Client: The target is the SGF29 C-terminal domain-containing protein from Mucoromycotina, possibly just one domain of it.

Target sequence: MLQPRNVIAVHEADEIHGAEISVGNDVLALYPGTTCFYKATVITPPSKNKDTNYLSSYKVQFEDDNDQVKYVLARNVLEVPKPK

Starting antibody Fv: VH: QVQLTESGPGLVAPSQSLSITCTVSGFSLSDYRVHWVRQPPGKGLEWLVVILSKGFERYNSALKSRLSISKDNSKSQVFLKMNSLQTDDTAMYYCARGNVMDYWGQGTTLTVSS VL: DIELTQSPATLSVTPGDSVSLSCRASQSVDQVLHWYQQKSHESPRLLIKYADTLESGIPSRFSGSGSGTDFTLSINSVETEDFGMYFCQQSLYSQRTFGGGTKLEIK

Computed backbone of the complex, before any changes:
Amino acid sequence: MLQPRNVIAVHEADEIHGAEISVGNDVLALYPGTTCFYKATVITPPSKNKDTNYLSSYKVQFEDDNDQVKYVLARNVLEVPKPK
Amino acid sequence: QVQLTESGPGLVAPSQSLSITCTVSGFSLSDYRVHWVRQPPGKGLEWLVVILSKGFERYNSALKSRLSISKDNSKSQVFLKMNSLQTDDTAMYYCARGNVMDYWGQGTTLTVSS
Amino acid sequence: DIELTQSPATLSVTPGDSVSLSCRASQSVDQVLHWYQQKSHESPRLLIKYADTLESGIPSRFSGSGSGTDFTLSINSVETEDFGMYFCQQSLYSQRTFGGGTKLEIK
């Protein structure tokens, strides 16, 4: 069962663009077509994304959705707080 | 500081069961998936099973009938069981952390021999 | 299951040579392919994640490329510590699979 997060951390677009999350890092990403955030891993950050159909987007792999790969707008991708 | 350490019986007779433990430190099992991977002597790597951070399990389909995985988050331990051992189950058994397996244990050798 | 076919099975080289190792998938794995090094009597070590991203602490002479079904690990100017086994591994599908490996050995 996925653990949804109903709060979307919406920031100004330039704030989001200035803090790119590196490949292989865990994130919370808004699952396309929903209002819920789910754990995923970054495959491609926006600066390296060559697919013009998904501008300003991360390519991510969702953990709990059978490892499905999807594009998520950068403003809808959040860093996971690191455990101590 | 991230460490994984496998422990198991070393030598087991054919038709018996394997029970091995992966003890982890430097991270929480509630945050990371853990895989089991084996390597027969002089051969390649074979993925066996993973337990996800939330406890879901994914098995190598060819071995699923003989495998089970479980964990105890409070003890930082992941457990592998394999039934009906045969001599070709002789291998080094590793546990590894994460989707991309960035940390591996040192491995524990299982020999299946009468 | 996704088969990963590595070639060549063995690659004999002199230190200083530049080499490329191939991994071909039986169907697309997107970019979700990783490379590991295993030296004699050691555990595997992650080198490259997601086809082309170097893991922290891995020397820059290692690089990866490809997507879909055709992937390459390149080593620019092989050093003596690079000899050993190299495995590719896909994690797009829940049935994780490894390639059969390429042995890099001194000529």

Consultant: Every structure and every effect on binding here is computed rather than measured.

Client: Numbering sequentially along each chain, the first trial is heavy-chain N99F. This CDR-H3 asparagine hydrogen-bonds to target Q61. Does predicted binding go down?

Consultant: Yes, sharply, and no reliable pose emerges. Phenylalanine cannot make that hydrogen bond, and its ring may be too bulky here. The starting design remains the incumbent, the best so far.

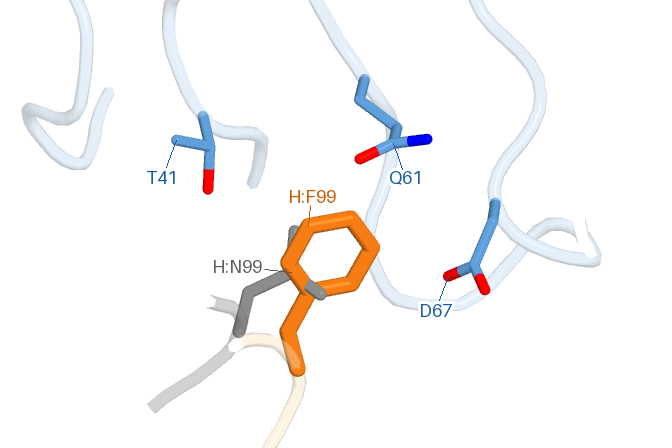
Heavy-chain N99F near target T41, Q61 and D67, with the old side chain gray, the new one orange and target residues blue. The close-ups each come from a single predicted structure, whose polar contacts are dashed; the text follows the consensus of the predictions, so the two can differ.

Client: Light-chain D30, in CDR-L1, forms a salt bridge with target K59. True or false: D30H boosts predicted affinity.

Consultant: False; it falls, and the pose is uncertain. Histidine is mostly neutral, so it probably makes a poor partner for the positive lysine. The incumbent stays.

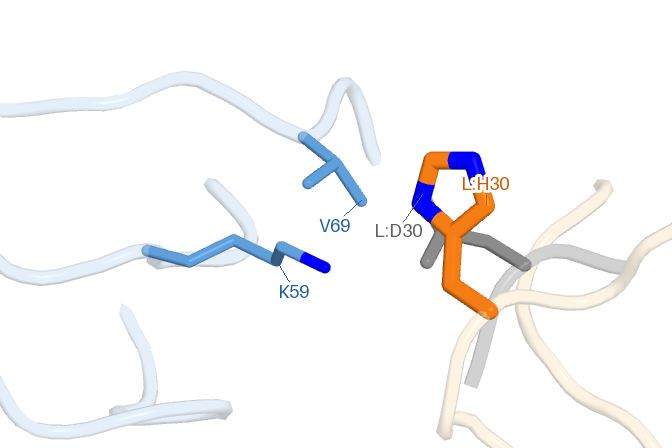
Light-chain D30H near target K59 and V69.

Client: Light-chain L92, in CDR-L3, only grazes target Q61, D67 and V69. What's the verdict on L92H?

Consultant: No real change in predicted binding, so it is not kept. Histidine grazes the same residues plus target N66. Light-chain Y50 gains a hydrogen bond to target Q61 while light-chain Q31 loses one to target T44, possibly an even trade.

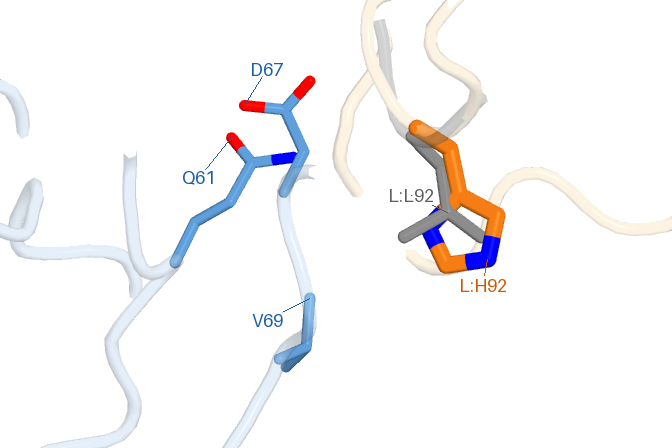
Light-chain L92H near target Q61, D67 and V69.

Client: Next is heavy-chain K54A + light-chain L92A + light-chain S94G. K54, in CDR-H2, packs against target D64 and forms a salt bridge with it. L92 has its glancing contacts, and S94, also in CDR-L3, brushes target N66 and D67. Would the design bind any differently from the incumbent?

Consultant: Yes, more strongly in the prediction, and it becomes the incumbent. Heavy-chain A54 has no lasting contact, and light-chain A92 just brushes target Q61. Light-chain G94 hydrogen-bonds through its backbone to target D67 and the backbone of N66. Heavy-chain R33 and R58 also engage target E63. Smaller side chains may let CDR-L3 settle closer, but this trial cannot divide the credit.

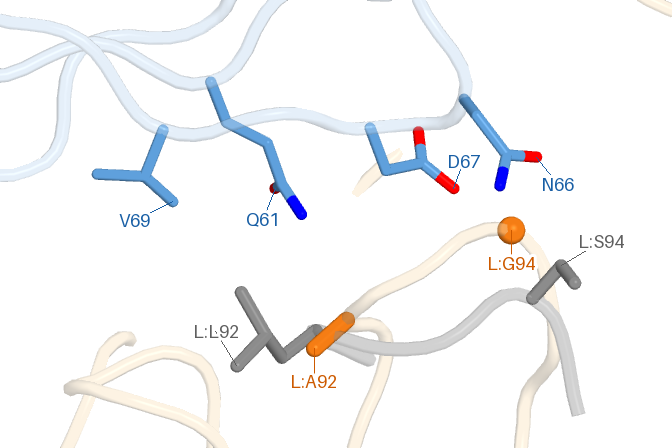
Light-chain S94G and L92A near target Q61, N66, D67 and V69.

Client: After light-chain G94S, which puts serine back where glycine makes those backbone bonds, does predicted binding go down?

Consultant: Yes, by a lot, so glycine stays. Serine merely brushes target N66 and D67. Heavy-chain R58 loses its bonds to target E63 and D67, and heavy-chain N99 loses one to target T41. Glycine matters in this design, probably because it allows a backbone shape or close approach that serine hinders.

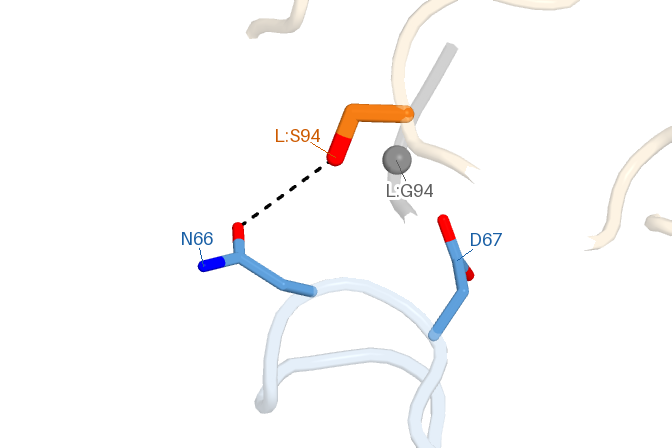
Light-chain G94S near target N66 and D67.

Client: Light-chain T53, in CDR-L2, rests against target V23. True or false: T53V raises predicted affinity.

Consultant: True, and this is the new incumbent. Valine keeps the contact and replaces a hydroxyl with a methyl, likely a better match for a nonpolar neighbor. Elsewhere, heavy-chain R58 gains a hydrogen bond to target N66, while light-chain Y93 and G94 lose backbone bonds to target N66 and D67, respectively.

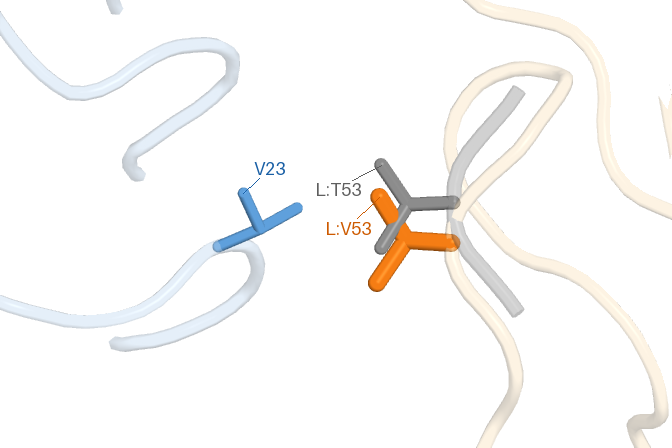
Light-chain T53V near target V23.

Client: What's the verdict on heavy-chain R58K, at the CDR-H2 arginine that now hydrogen-bonds to target N66?

Consultant: Unfavorable: much weaker predicted binding, so arginine stays. Lysine hardly reaches N66, and light-chain G94 regaining its bond to target D67 does not compensate. The charge is unchanged, which suggests that arginine's reach and broad hydrogen-bonding head are what count.

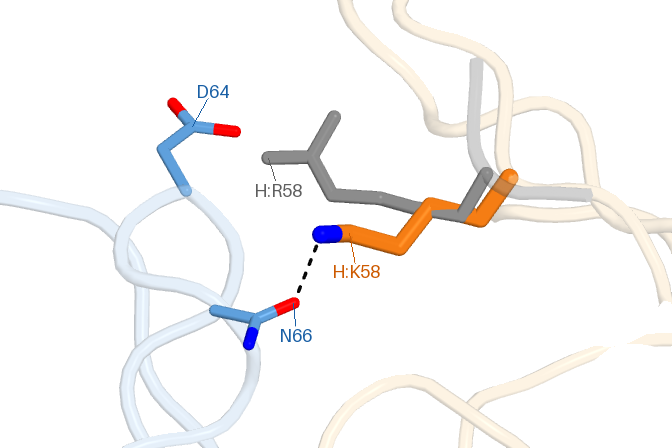
Heavy-chain R58K near target D64 and N66.

Client: Consider heavy-chain Y32L + light-chain Y50N + light-chain G94R. Y32, in CDR-H1, grazes target D26 and K39. Y50, in CDR-L2, lies against target V23, T41 and I43 and hydrogen-bonds to Q61. G94 pairs with the backbone of target N66. Would binding differ from the incumbent's?

Consultant: Yes, it is predicted to be far weaker, with no dependable pose, and nothing is kept. Losing the broad ring of light-chain Y50 and crowding the glycine site are both plausible causes, but no single mutation can be blamed.

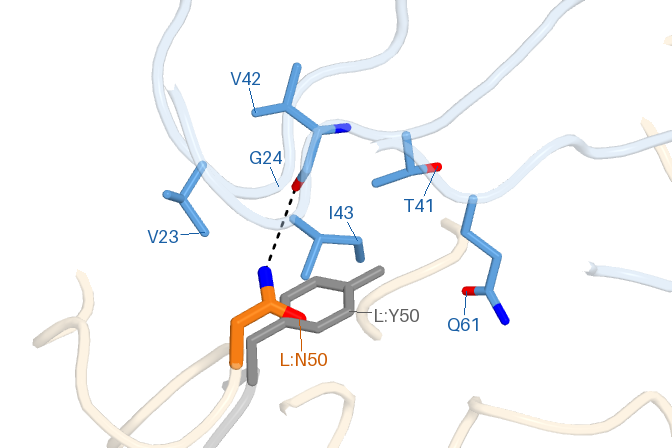
Light-chain Y50N near target V23, T41, I43 and Q61.

Client: Heavy-chain N99 hydrogen-bonds to target T41 and Q61 in the incumbent. After N99R, does predicted binding go down?

Consultant: Yes, steeply, so asparagine stays. Arginine forms salt bridges with target D26 and E63 and keeps the T41 bond, but loses Q61. Heavy-chain D31 and S53 lose their bonds to target K39, and heavy-chain R33 no longer packs against E63. Like phenylalanine, arginine may be too large, gaining contacts at its neighbors' expense.

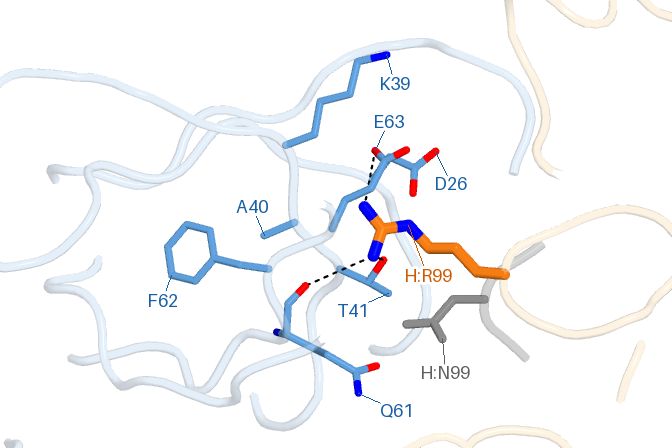
Heavy-chain N99R near target D26, K39, T41, Q61 and E63.

Client: Heavy-chain L52, in CDR-H2, leans on target E63. Light-chain K49, in the framework, leans on target V23, and the backbone of light-chain S91, in CDR-L3, hydrogen-bonds to target Q61. True or false: heavy-chain L52R + light-chain K49N + light-chain S91D boosts predicted affinity.

Consultant: False; it drops greatly, and the incumbent stands. No trustworthy pose remains to show why. Arginine might crowd its site, or aspartate might be repelled by the acidic target loop, but the effects cannot be separated.

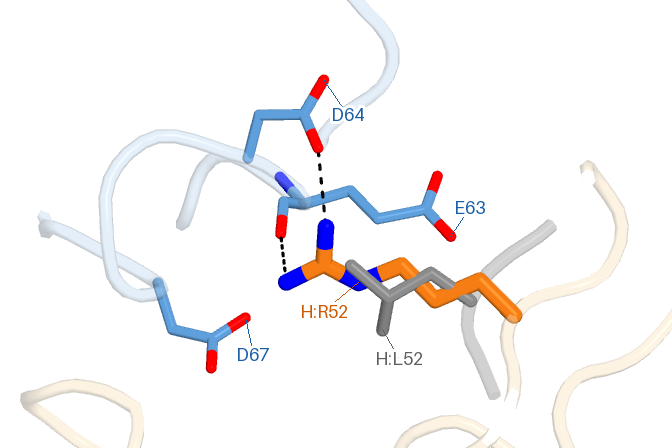
Heavy-chain L52R near target E63, D64 and D67.

Client: Light-chain A92 lightly touches target Q61, N66 and D67. What's the verdict on restoring leucine with A92L?

Consultant: Unfavorable: far weaker predicted binding, so alanine stays. Leucine grazes target Q61, D67 and V69, and the contacts explain little. Since leucine and histidine fare alike earlier, both may be bulkier than this loop prefers.

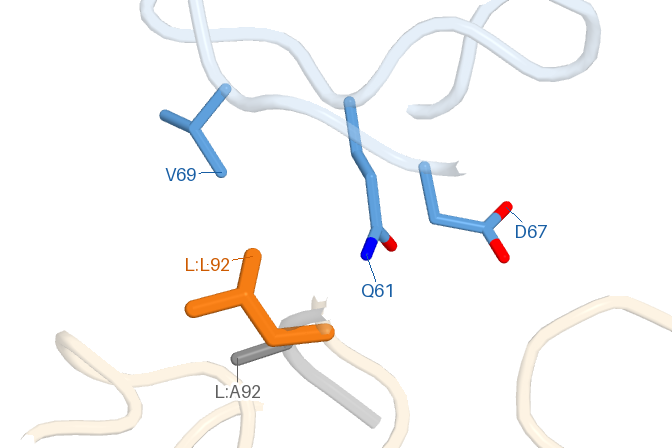
Light-chain A92L near target Q61, D67 and V69.

Client: Light-chain Y93, in CDR-L3, only skims target N66. Would Y93T change binding relative to the incumbent?

Consultant: Yes, it is expected to be much weaker, and tyrosine stays. Threonine skims target N66 and D67, but light-chain Q31 loses its contacts with target I43 and K59, and light-chain Y50 loses its bond to Q61. The tyrosine may help hold the light-chain loops in place.

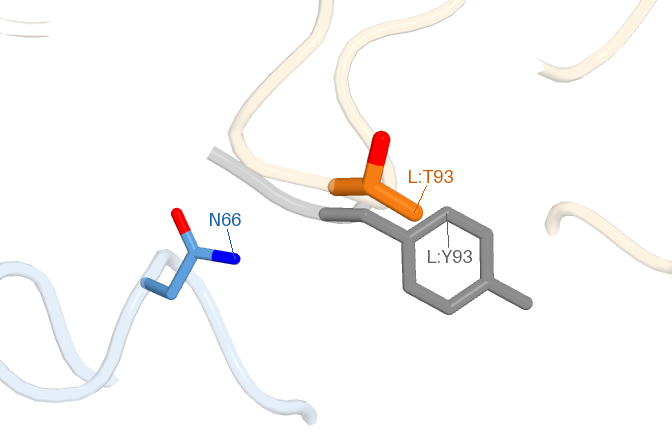
Light-chain Y93T near target N66.

Client: Heavy-chain Y32 makes only glancing contact with target D26 and K39. After Y32K, does predicted binding go down?

Consultant: No, it goes up, and Y32K joins the incumbent. Lysine forms a salt bridge with target D26. It probably helps by adding a charge pair without costing other contacts, unlike arginine at heavy-chain position 99.

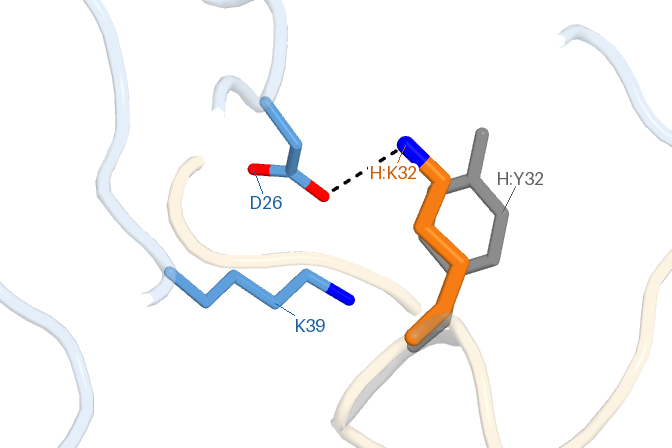
Heavy-chain Y32K near target D26 and K39.

Client: Heavy-chain D31, in CDR-H1, bonds through its backbone to target K39. Heavy-chain N99 bonds to target T41 and Q61, and light-chain K49 lies against target V23 and bonds to its backbone. True or false: heavy-chain D31Y + heavy-chain N99T + light-chain K49F boosts predicted affinity.

Consultant: False; it falls a long way, and none is kept. The tyrosine retains the backbone bond and adds packing against target V80 and P83. However, threonine holds T41 without Q61, and phenylalanine touches V23 without the hydrogen bond. Heavy-chain R58 also trades target N66 for a salt bridge with D67. The lost hydrogen bonds may outweigh the added packing, though no mutation is isolated.

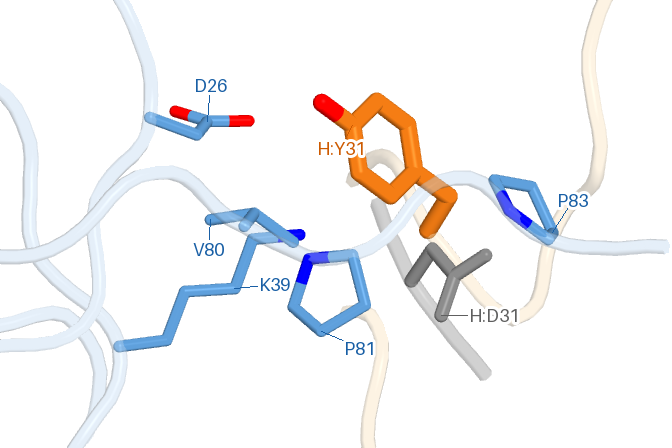
Heavy-chain D31Y near target D26, K39, V80 and P83.

Client: Heavy-chain S53, in CDR-H2, hydrogen-bonds to target K39 and E63. What's the verdict on S53H?

Consultant: Unfavorable: weaker predicted binding, so serine stays. Histidine keeps the E63 bonds and packs against both residues, but loses the K39 bond. Heavy-chain R58 gains contacts, while heavy-chain F56 leaves target D64 and light-chain K49 loses its bond to target V23. A small hydroxyl seems better at bridging the two charges.

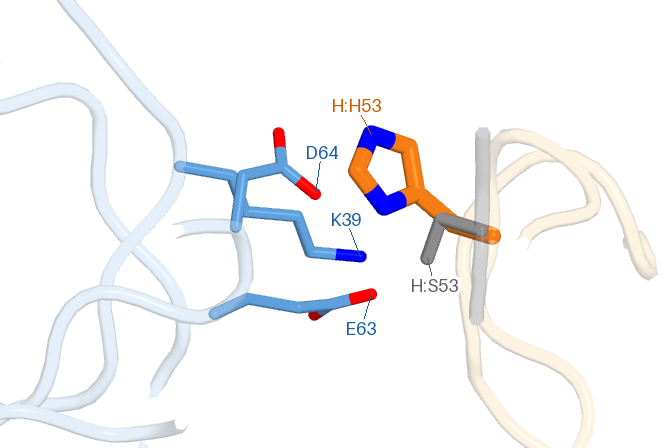
Heavy-chain S53H near target K39, E63 and D64.

Client: Which design is best overall?

Consultant: The one carrying heavy-chain Y32K + K54A and light-chain T53V + L92A + S94G. It is predicted to bind far better than the start, with a confidently modelled interface.

Final sequence: VH: QVQLTESGPGLVAPSQSLSITCTVSGFSLSDKRVHWVRQPPGKGLEWLVVILSAGFERYNSALKSRLSISKDNSKSQVFLKMNSLQTDDTAMYYCARGNVMDYWGQGTTLTVSS VL: DIELTQSPATLSVTPGDSVSLSCRASQSVDQVLHWYQQKSHESPRLLIKYADVLESGIPSRFSGSGSGTDFTLSINSVETEDFGMYFCQQSAYGQRTFGGGTKLEIK

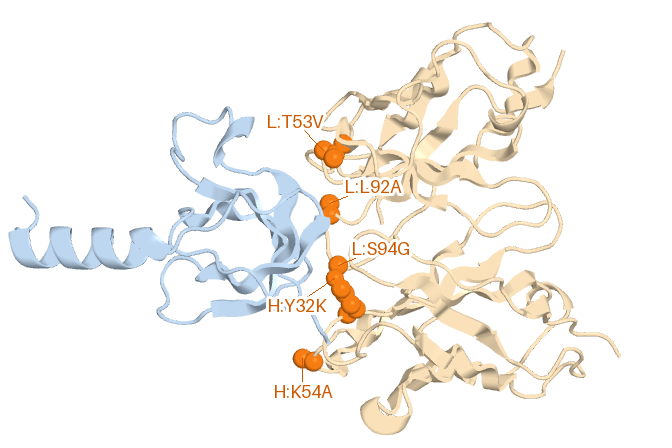
The final complex, with the target pale blue, the binder pale orange and side chains that differ from the start as orange spheres.

Client: What does this target want from a binder?

Consultant: The predictions favor matched charges: heavy-chain K32 against target D26, light-chain D30 against target K59, and heavy-chain R33 and light-chain R96 against the acidic loop, where R33 reaches target E63 and both reach D67. They favor compact polar side chains at heavy-chain N99, for target T41 and Q61, and heavy-chain S53, for target K39 and E63, along with arginine at heavy-chain 58 for target N66.

The nonpolar patch around target V23 and I43 suits light-chain Y50 and V53. In light-chain CDR-L3, the predictions prefer small A92 and G94, with Y93 retained despite its slight contact. They argue against bulk at those small and compact positions, and against gaining salt bridges or packing at the cost of the hydrogen bonds to target K39 and Q61.